The target is an archaeal methyltransferase small domain-containing protein.

Target sequence: MTYEPQEDSYLLLEYVKQLAYGKVLDMGAGSGILAKQAVYSQQVEEVVAVDIDEQSIEELNRDDIKGLRAFQSNLFANITEKFDTIVFNPPYLPKDEKDEDIALDGGVKGYEVIEMFLKNAKKHLKPAGIILMVFSNRTGKKEIDKIIKREGYRFELLEKKSLDFFEELYVYKIVTK

Starting minibinder sequence: MSIFEQIEELVRNIPGLTDEKREKFAQGAREAEANGNRAMLRRLARILRQMRVEAEDEQAEAQSQ

All structures, and all judgments of whether a mutation helped, hurt or preserved binding, were computed rather than measured.

## Design 1: Q6L and R49L

Together, Q6L and R49L were predicted to improve binding. In binder helix 1, Q6 had only grazed the target's D101 and I102, whereas leucine rested against I102 and A103, a plausible match between nonpolar groups. In helix 3, R49 had lain against target L104, and L49 met G106 and G107 instead. The binder shifted, with its R38 gaining a salt bridge to target D99 and its E54 losing one to R138. This design became the baseline.

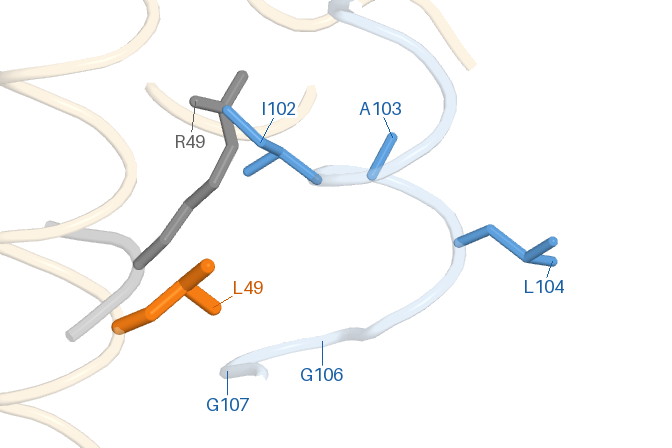
R49L, with the old side chain in gray, the new one in orange, and target residues including L104, G106 and G107 in blue. These views use one predicted model apiece and draw its polar contacts as dashes; the discussion ignores those that don't recur across predictions.

## Design 2: L6Q

Reverting position 6 with L6Q lowered predicted affinity. Glutamine hydrogen-bonded to target D101 and touched L104, but gave up leucine's contacts with I102 and A103. The binder moved, and its R38 and R42 lost their salt bridges to target D99. Leucine appeared to suit this background better and was kept.

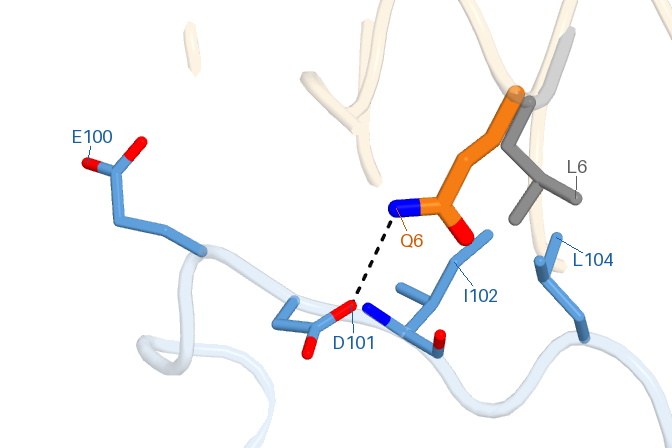
L6Q near target D101, I102 and L104, with the old binder laid onto the new pose.

## Design 3: K24R

K24R, in helix 2, was predicted to impair binding. Like lysine, arginine lay against the target's F165 and F166, and it added a salt bridge to D164. However, binder R43 lost its own bridge to D164, so the new pairing may merely have displaced an existing one. The baseline retained K24.

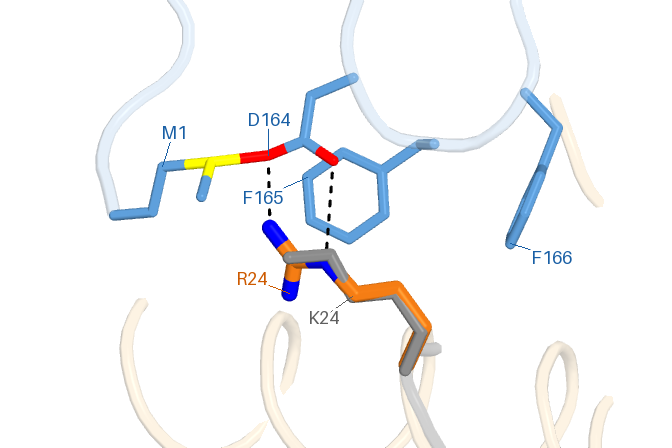
K24R beside target D164, F165 and F166.

## Design 4: A45L and L49F

With A45L and L49F in helix 3, the binder was less likely to bind, by the model. Leucine at 45 skimmed target I102, just as alanine had. Phenylalanine at 49 kept the contact with target G106 but lost G107. The added bulk seemed to buy no extra packing, and the pair was dropped.

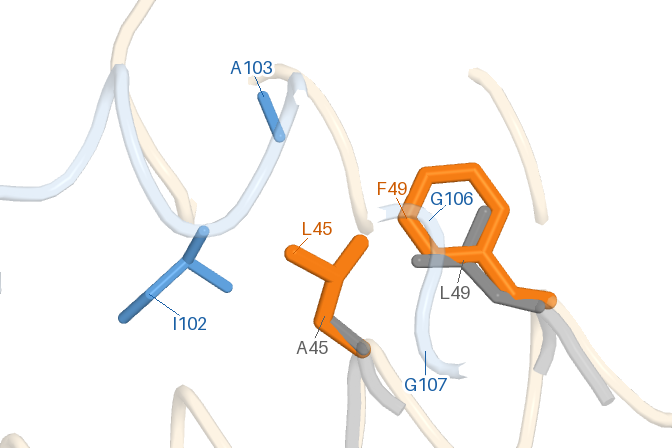
L49F and A45L near target I102, A103, G106 and G107.

## Design 5: L6Q and K24E

Combining L6Q with K24E was predicted to destabilize the complex. Q6 only brushed the target's E100 and I102 to L104, where leucine had sat firmly against I102 and A103. E24 still lay against target F165 and F166 despite its reversed charge. The binder repositioned, and its R46 lost target E97 and I102. Since L6Q had already hurt alone, the effect of K24E was unclear. Neither was kept.

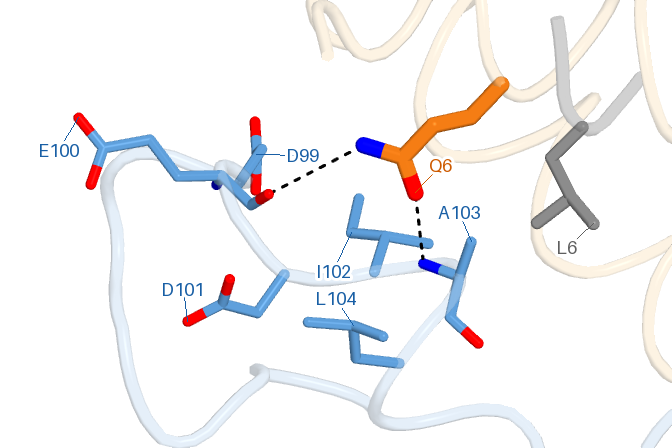
L6Q along the target stretch from D99 to L104.

## Design 6: A45L

Predicted affinity fell with A45L alone. The leucine made only glancing contact with target I102 and A103, little more than alanine had. As the binder shifted, its R42 left target I102 and its R46 traded a salt bridge with E97 for one with E167. The larger residue may have disturbed its neighbors without finding a good fit itself, and the baseline stayed unchanged.

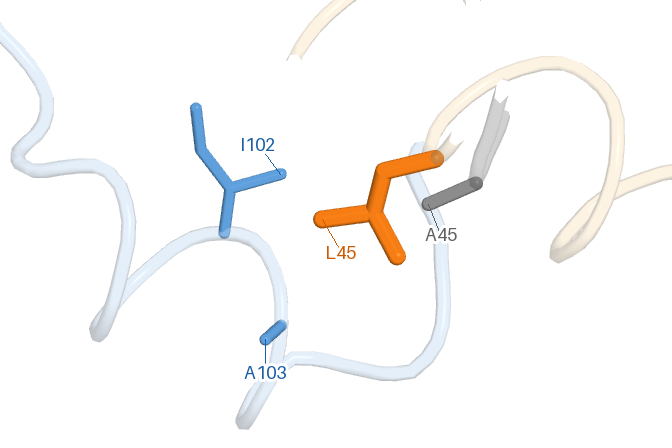
A45L near target I102 and A103.

## Design 7: R43A, R46K and E61W

The helix 3 mutations R43A, R46K and E61W were predicted to impair binding severely. R43 had formed salt bridges with target D164 and E167 and a hydrogen bond to the D164 backbone, none of which an alanine side chain can supply. R46 had paired with target E97 and touched L93 and I102, while E61 had no stable partner. The mutant could not be placed reliably on the target, so losing the arginines is only a plausible cause. The design was discarded.

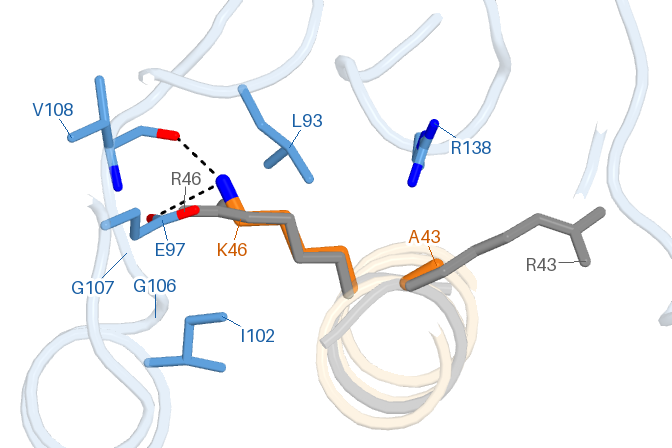
R46K and R43A, with target residues including L93, E97, I102 and R138.

## Design 8: A45L, Q50E and V53L

A45L, Q50E and V53L together gave much lower predicted affinity. L45 remained at the fringe of target I102. E50 leaned on target R138 as glutamine had, without forming a salt bridge, and L53 lost valine's faint contact with E143. The binder also moved. A45L had been unfavorable alone, but the individual shares of this larger loss could not be separated. All were left behind.

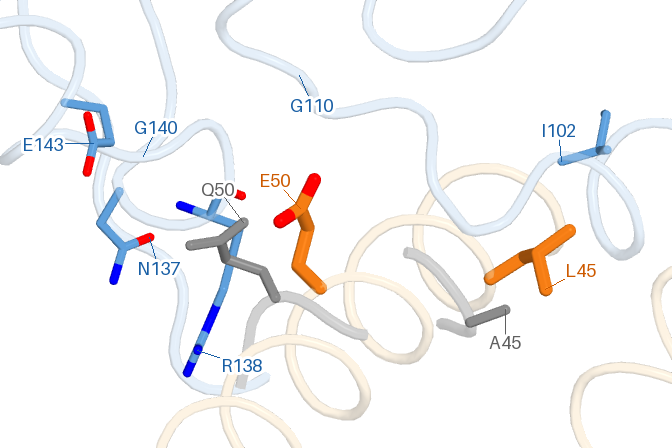
Q50E and A45L, with target residues including I102, R138 and E143.

## Design 9: Q50G

Q50G was predicted to stabilize the complex. Glutamine had pressed against target R138, which glycine scarcely reached. Binder M51 now met R138, V53 met target K109, and R43 no longer sat near the similarly charged R138. Glycine usually costs helix stability, but removing this side chain may have let its neighbors settle against the target. Q50G joined the baseline.

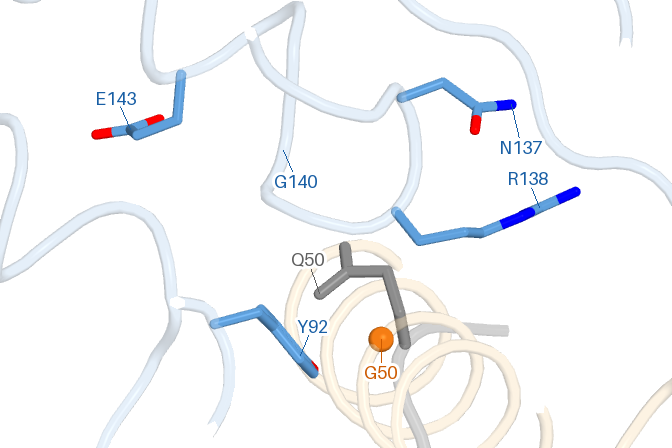
Q50G near target N137, R138 and E143.

## Design 10: E54W

E54W made the binder far less likely to bind, by the model. In the new baseline, this helix 3 glutamate formed a salt bridge with target R138. Tryptophan spread across the target's K109, Y111, T139 and G140 and hydrogen-bonded to the R138 backbone, while binder I47 lost touch with R138. The broader contact apparently could not make up for the charge pair and the disturbed packing, so E54 stayed.

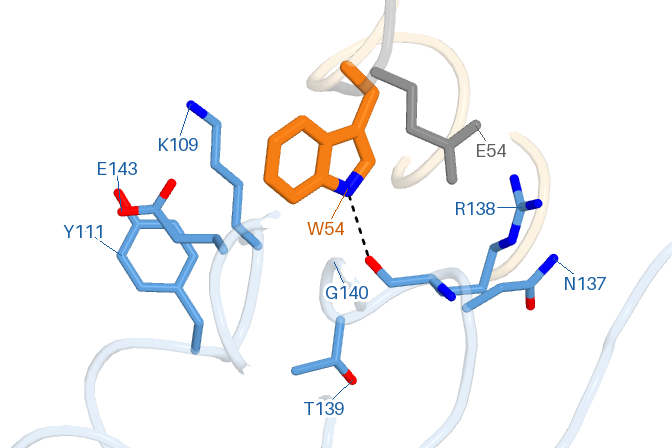
E54W among target K109, Y111, R138, T139 and G140.

## Design 11: A45L

On the baseline containing G50, A45L left predicted affinity about the same. Neither alanine nor leucine held a lasting contact with the target, although binder I3 and L6 lost their contacts with target I102. The mutation was not adopted, but its earlier penalty had faded, suggesting that its effect depended on the surrounding residues.

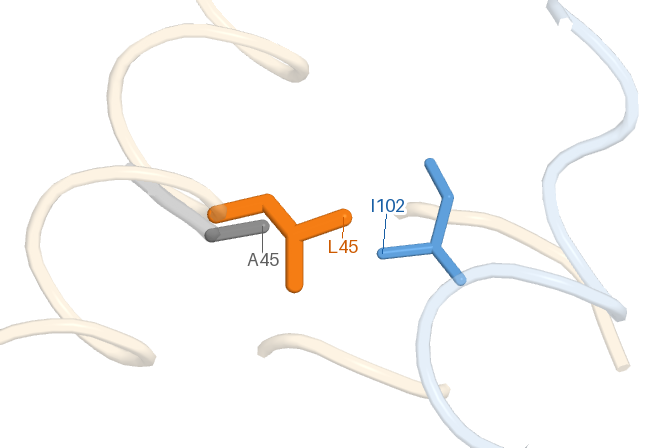
A45L near target I102.

## Design 12: L6Q and E23A

L6Q with E23A was predicted to leave binding essentially unchanged. Q6 again exchanged leucine's contacts with target I102 and A103 for a hydrogen bond to D101 and contact with L104. Position 23, in helix 2, had no regular target partner before or after. Glutamine may have been better tolerated in this background, though E23A could have masked a cost. The baseline was retained.

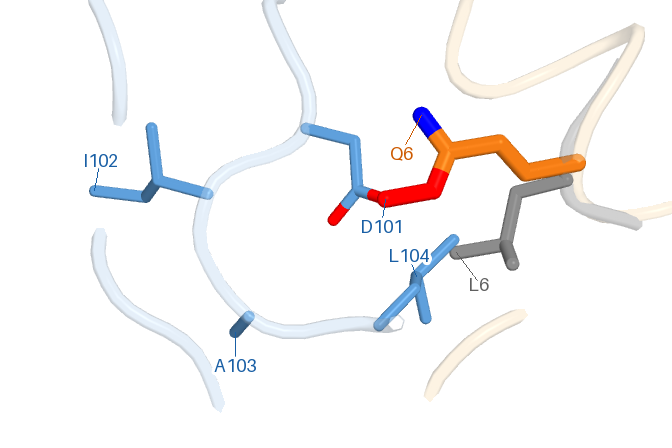
L6Q beside target D101, I102, A103 and L104.

## Design 13: K24R, R38E and R46K

The combination of K24R, R38E and R46K was predicted to destabilize the complex greatly. R24 preserved the contacts with target F165 and F166. In helix 3, R38E removed a salt bridge to target D99 and put a negative charge near E100. K46 kept target Y92 and added a hydrogen bond involving backbone, but lost L93. Repulsion from the acidic loop is a reasonable suspect, although R38E was never tested alone. None was carried forward.

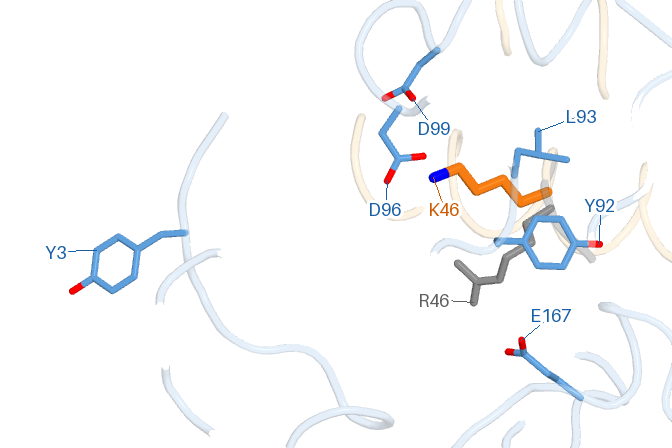
R46K, with target residues including Y92, L93 and E167.

## Design 14: L6Q, A45L and M51F

Predicted affinity rose with L6Q, A45L and M51F. Q6 now hydrogen-bonded to the backbone of target D99, I102 and A103, something leucine's side chain cannot do, while staying in contact with I102 and A103. L45 reached target I102, which alanine had not. In helix 3, F51 kept methionine's partners, target R138 and F166, both well suited to an aromatic ring. Binder M1 also gained hydrogen bonds with target D101.

No mutation could take sole credit. L6Q and A45L had not helped before, so their value may have depended on each other or on F51. All three entered the baseline.

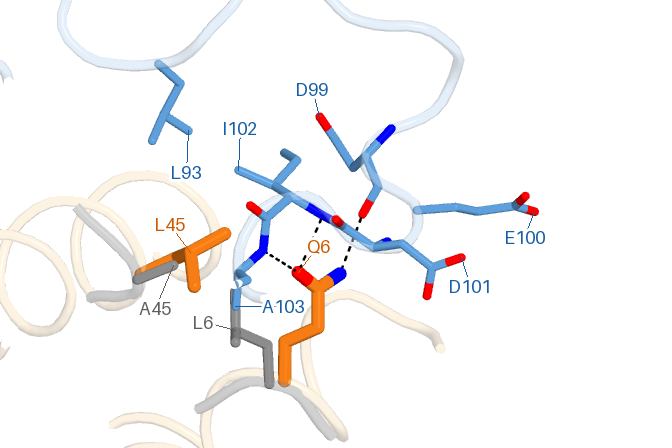
L6Q and A45L beside target residues including D99, D101, I102 and A103.

## Design 15: R43K and E54Q

R43K and E54Q, though conservative in shape, were predicted to impair binding sharply. K43 kept the salt bridge to target E167 and touched L93, but lost Y3 and the arginine's bonds to D164. Q54 offered target R138 a hydrogen bond in place of a salt bridge. The binder shifted, and its M1 and Q6 lost hydrogen bonds to target D101 and D99, respectively. Either mutation could have been responsible, and both were rejected.

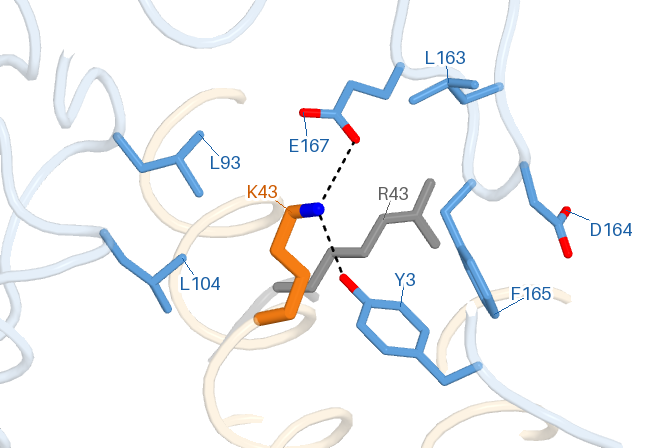
R43K among target residues including Y3, L93, D164 and E167.

## Design 16: D57Q

With D57Q, the model rated binding far less likely. In helix 3, D57 had formed a salt bridge with target K109 and a hydrogen bond with Y111, despite lying near the negative E143. Glutamine hardly reached K109 or Y111, and the binder moved, again losing those bonds from its M1 and Q6. The aspartate's attractions apparently outweighed the nearby repulsion, and it stayed.

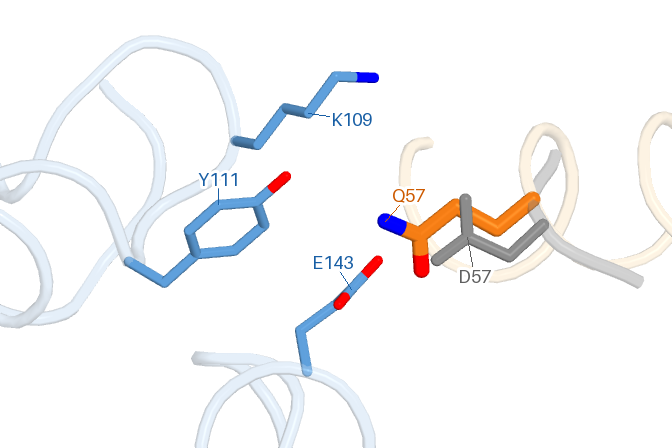
D57Q near target K109, Y111 and E143.

## Design 17: K24E, G28A and F51M

K24E, G28A and F51M lowered predicted affinity substantially. E24 lost target F166 and only grazed F165, while A28, also in helix 2, made firmer contact with F165 than glycine had. M51 touched target R138 and F166 just as phenylalanine did, and binder D57 lost its hydrogen bond to target Y111. Weaker coverage of the aromatic pair may have contributed, but the contacts did not single out a cause. The baseline stood.

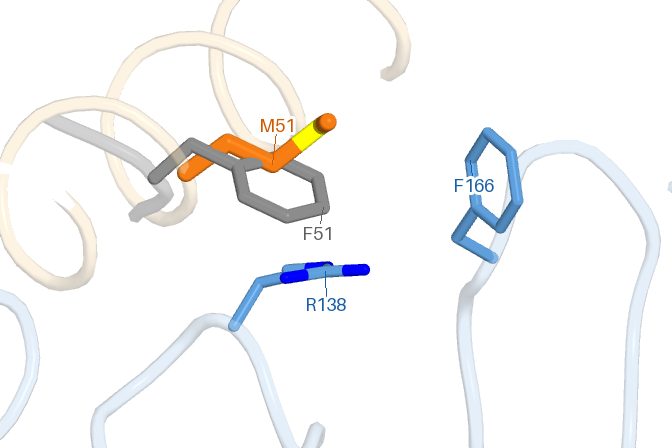
F51M beside target R138 and F166.

## What the predictions favor

Design 14 was the best overall, with far higher predicted affinity than the start and a confidently modelled interface. It carried A45L, R49L, Q50G and M51F, with position 6 back to glutamine.

Final sequence: MSIFEQIEELVRNIPGLTDEKREKFAQGAREAEANGNRAMLRRLLRILLGFRVEAEDEQAEAQSQ

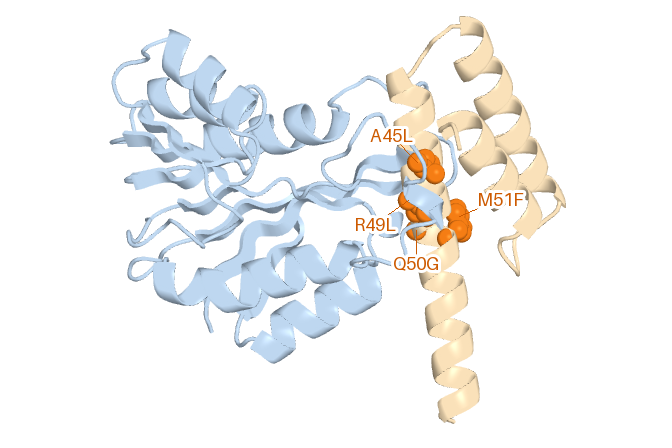
The final complex, with the target in pale blue, the binder in pale orange, and side chains that differ from the start as orange spheres.

The predictions favored complementary charges along binder helix 3: R38 and R42 for target D99, R43 for D164 and E167, R46 for E167, E54 for R138, and D57 for K109 and Y111. Single mutations supported the acids at 54 and 57 directly, whereas the evidence for R38, R43 and R46 came from combinations.

Nonpolar packing accompanied those charges. Binder K21, K24, F25, L44 and F51 covered the target's F165 and F166, while L45 and L49 met I102 and A103. Glycine was preferred to glutamine at 50, beside target R138. Position 6 depended on context, with leucine favored early and glutamine fitting the final design, where it bonded to the target's loop backbone.

The predictions argued against neutralizing 54 or 57, replacing K24 or the interface arginines even with similar residues, and probably placing an acid near target D99 and E100. Added bulk was not favored for its own sake, especially where it displaced a salt bridge.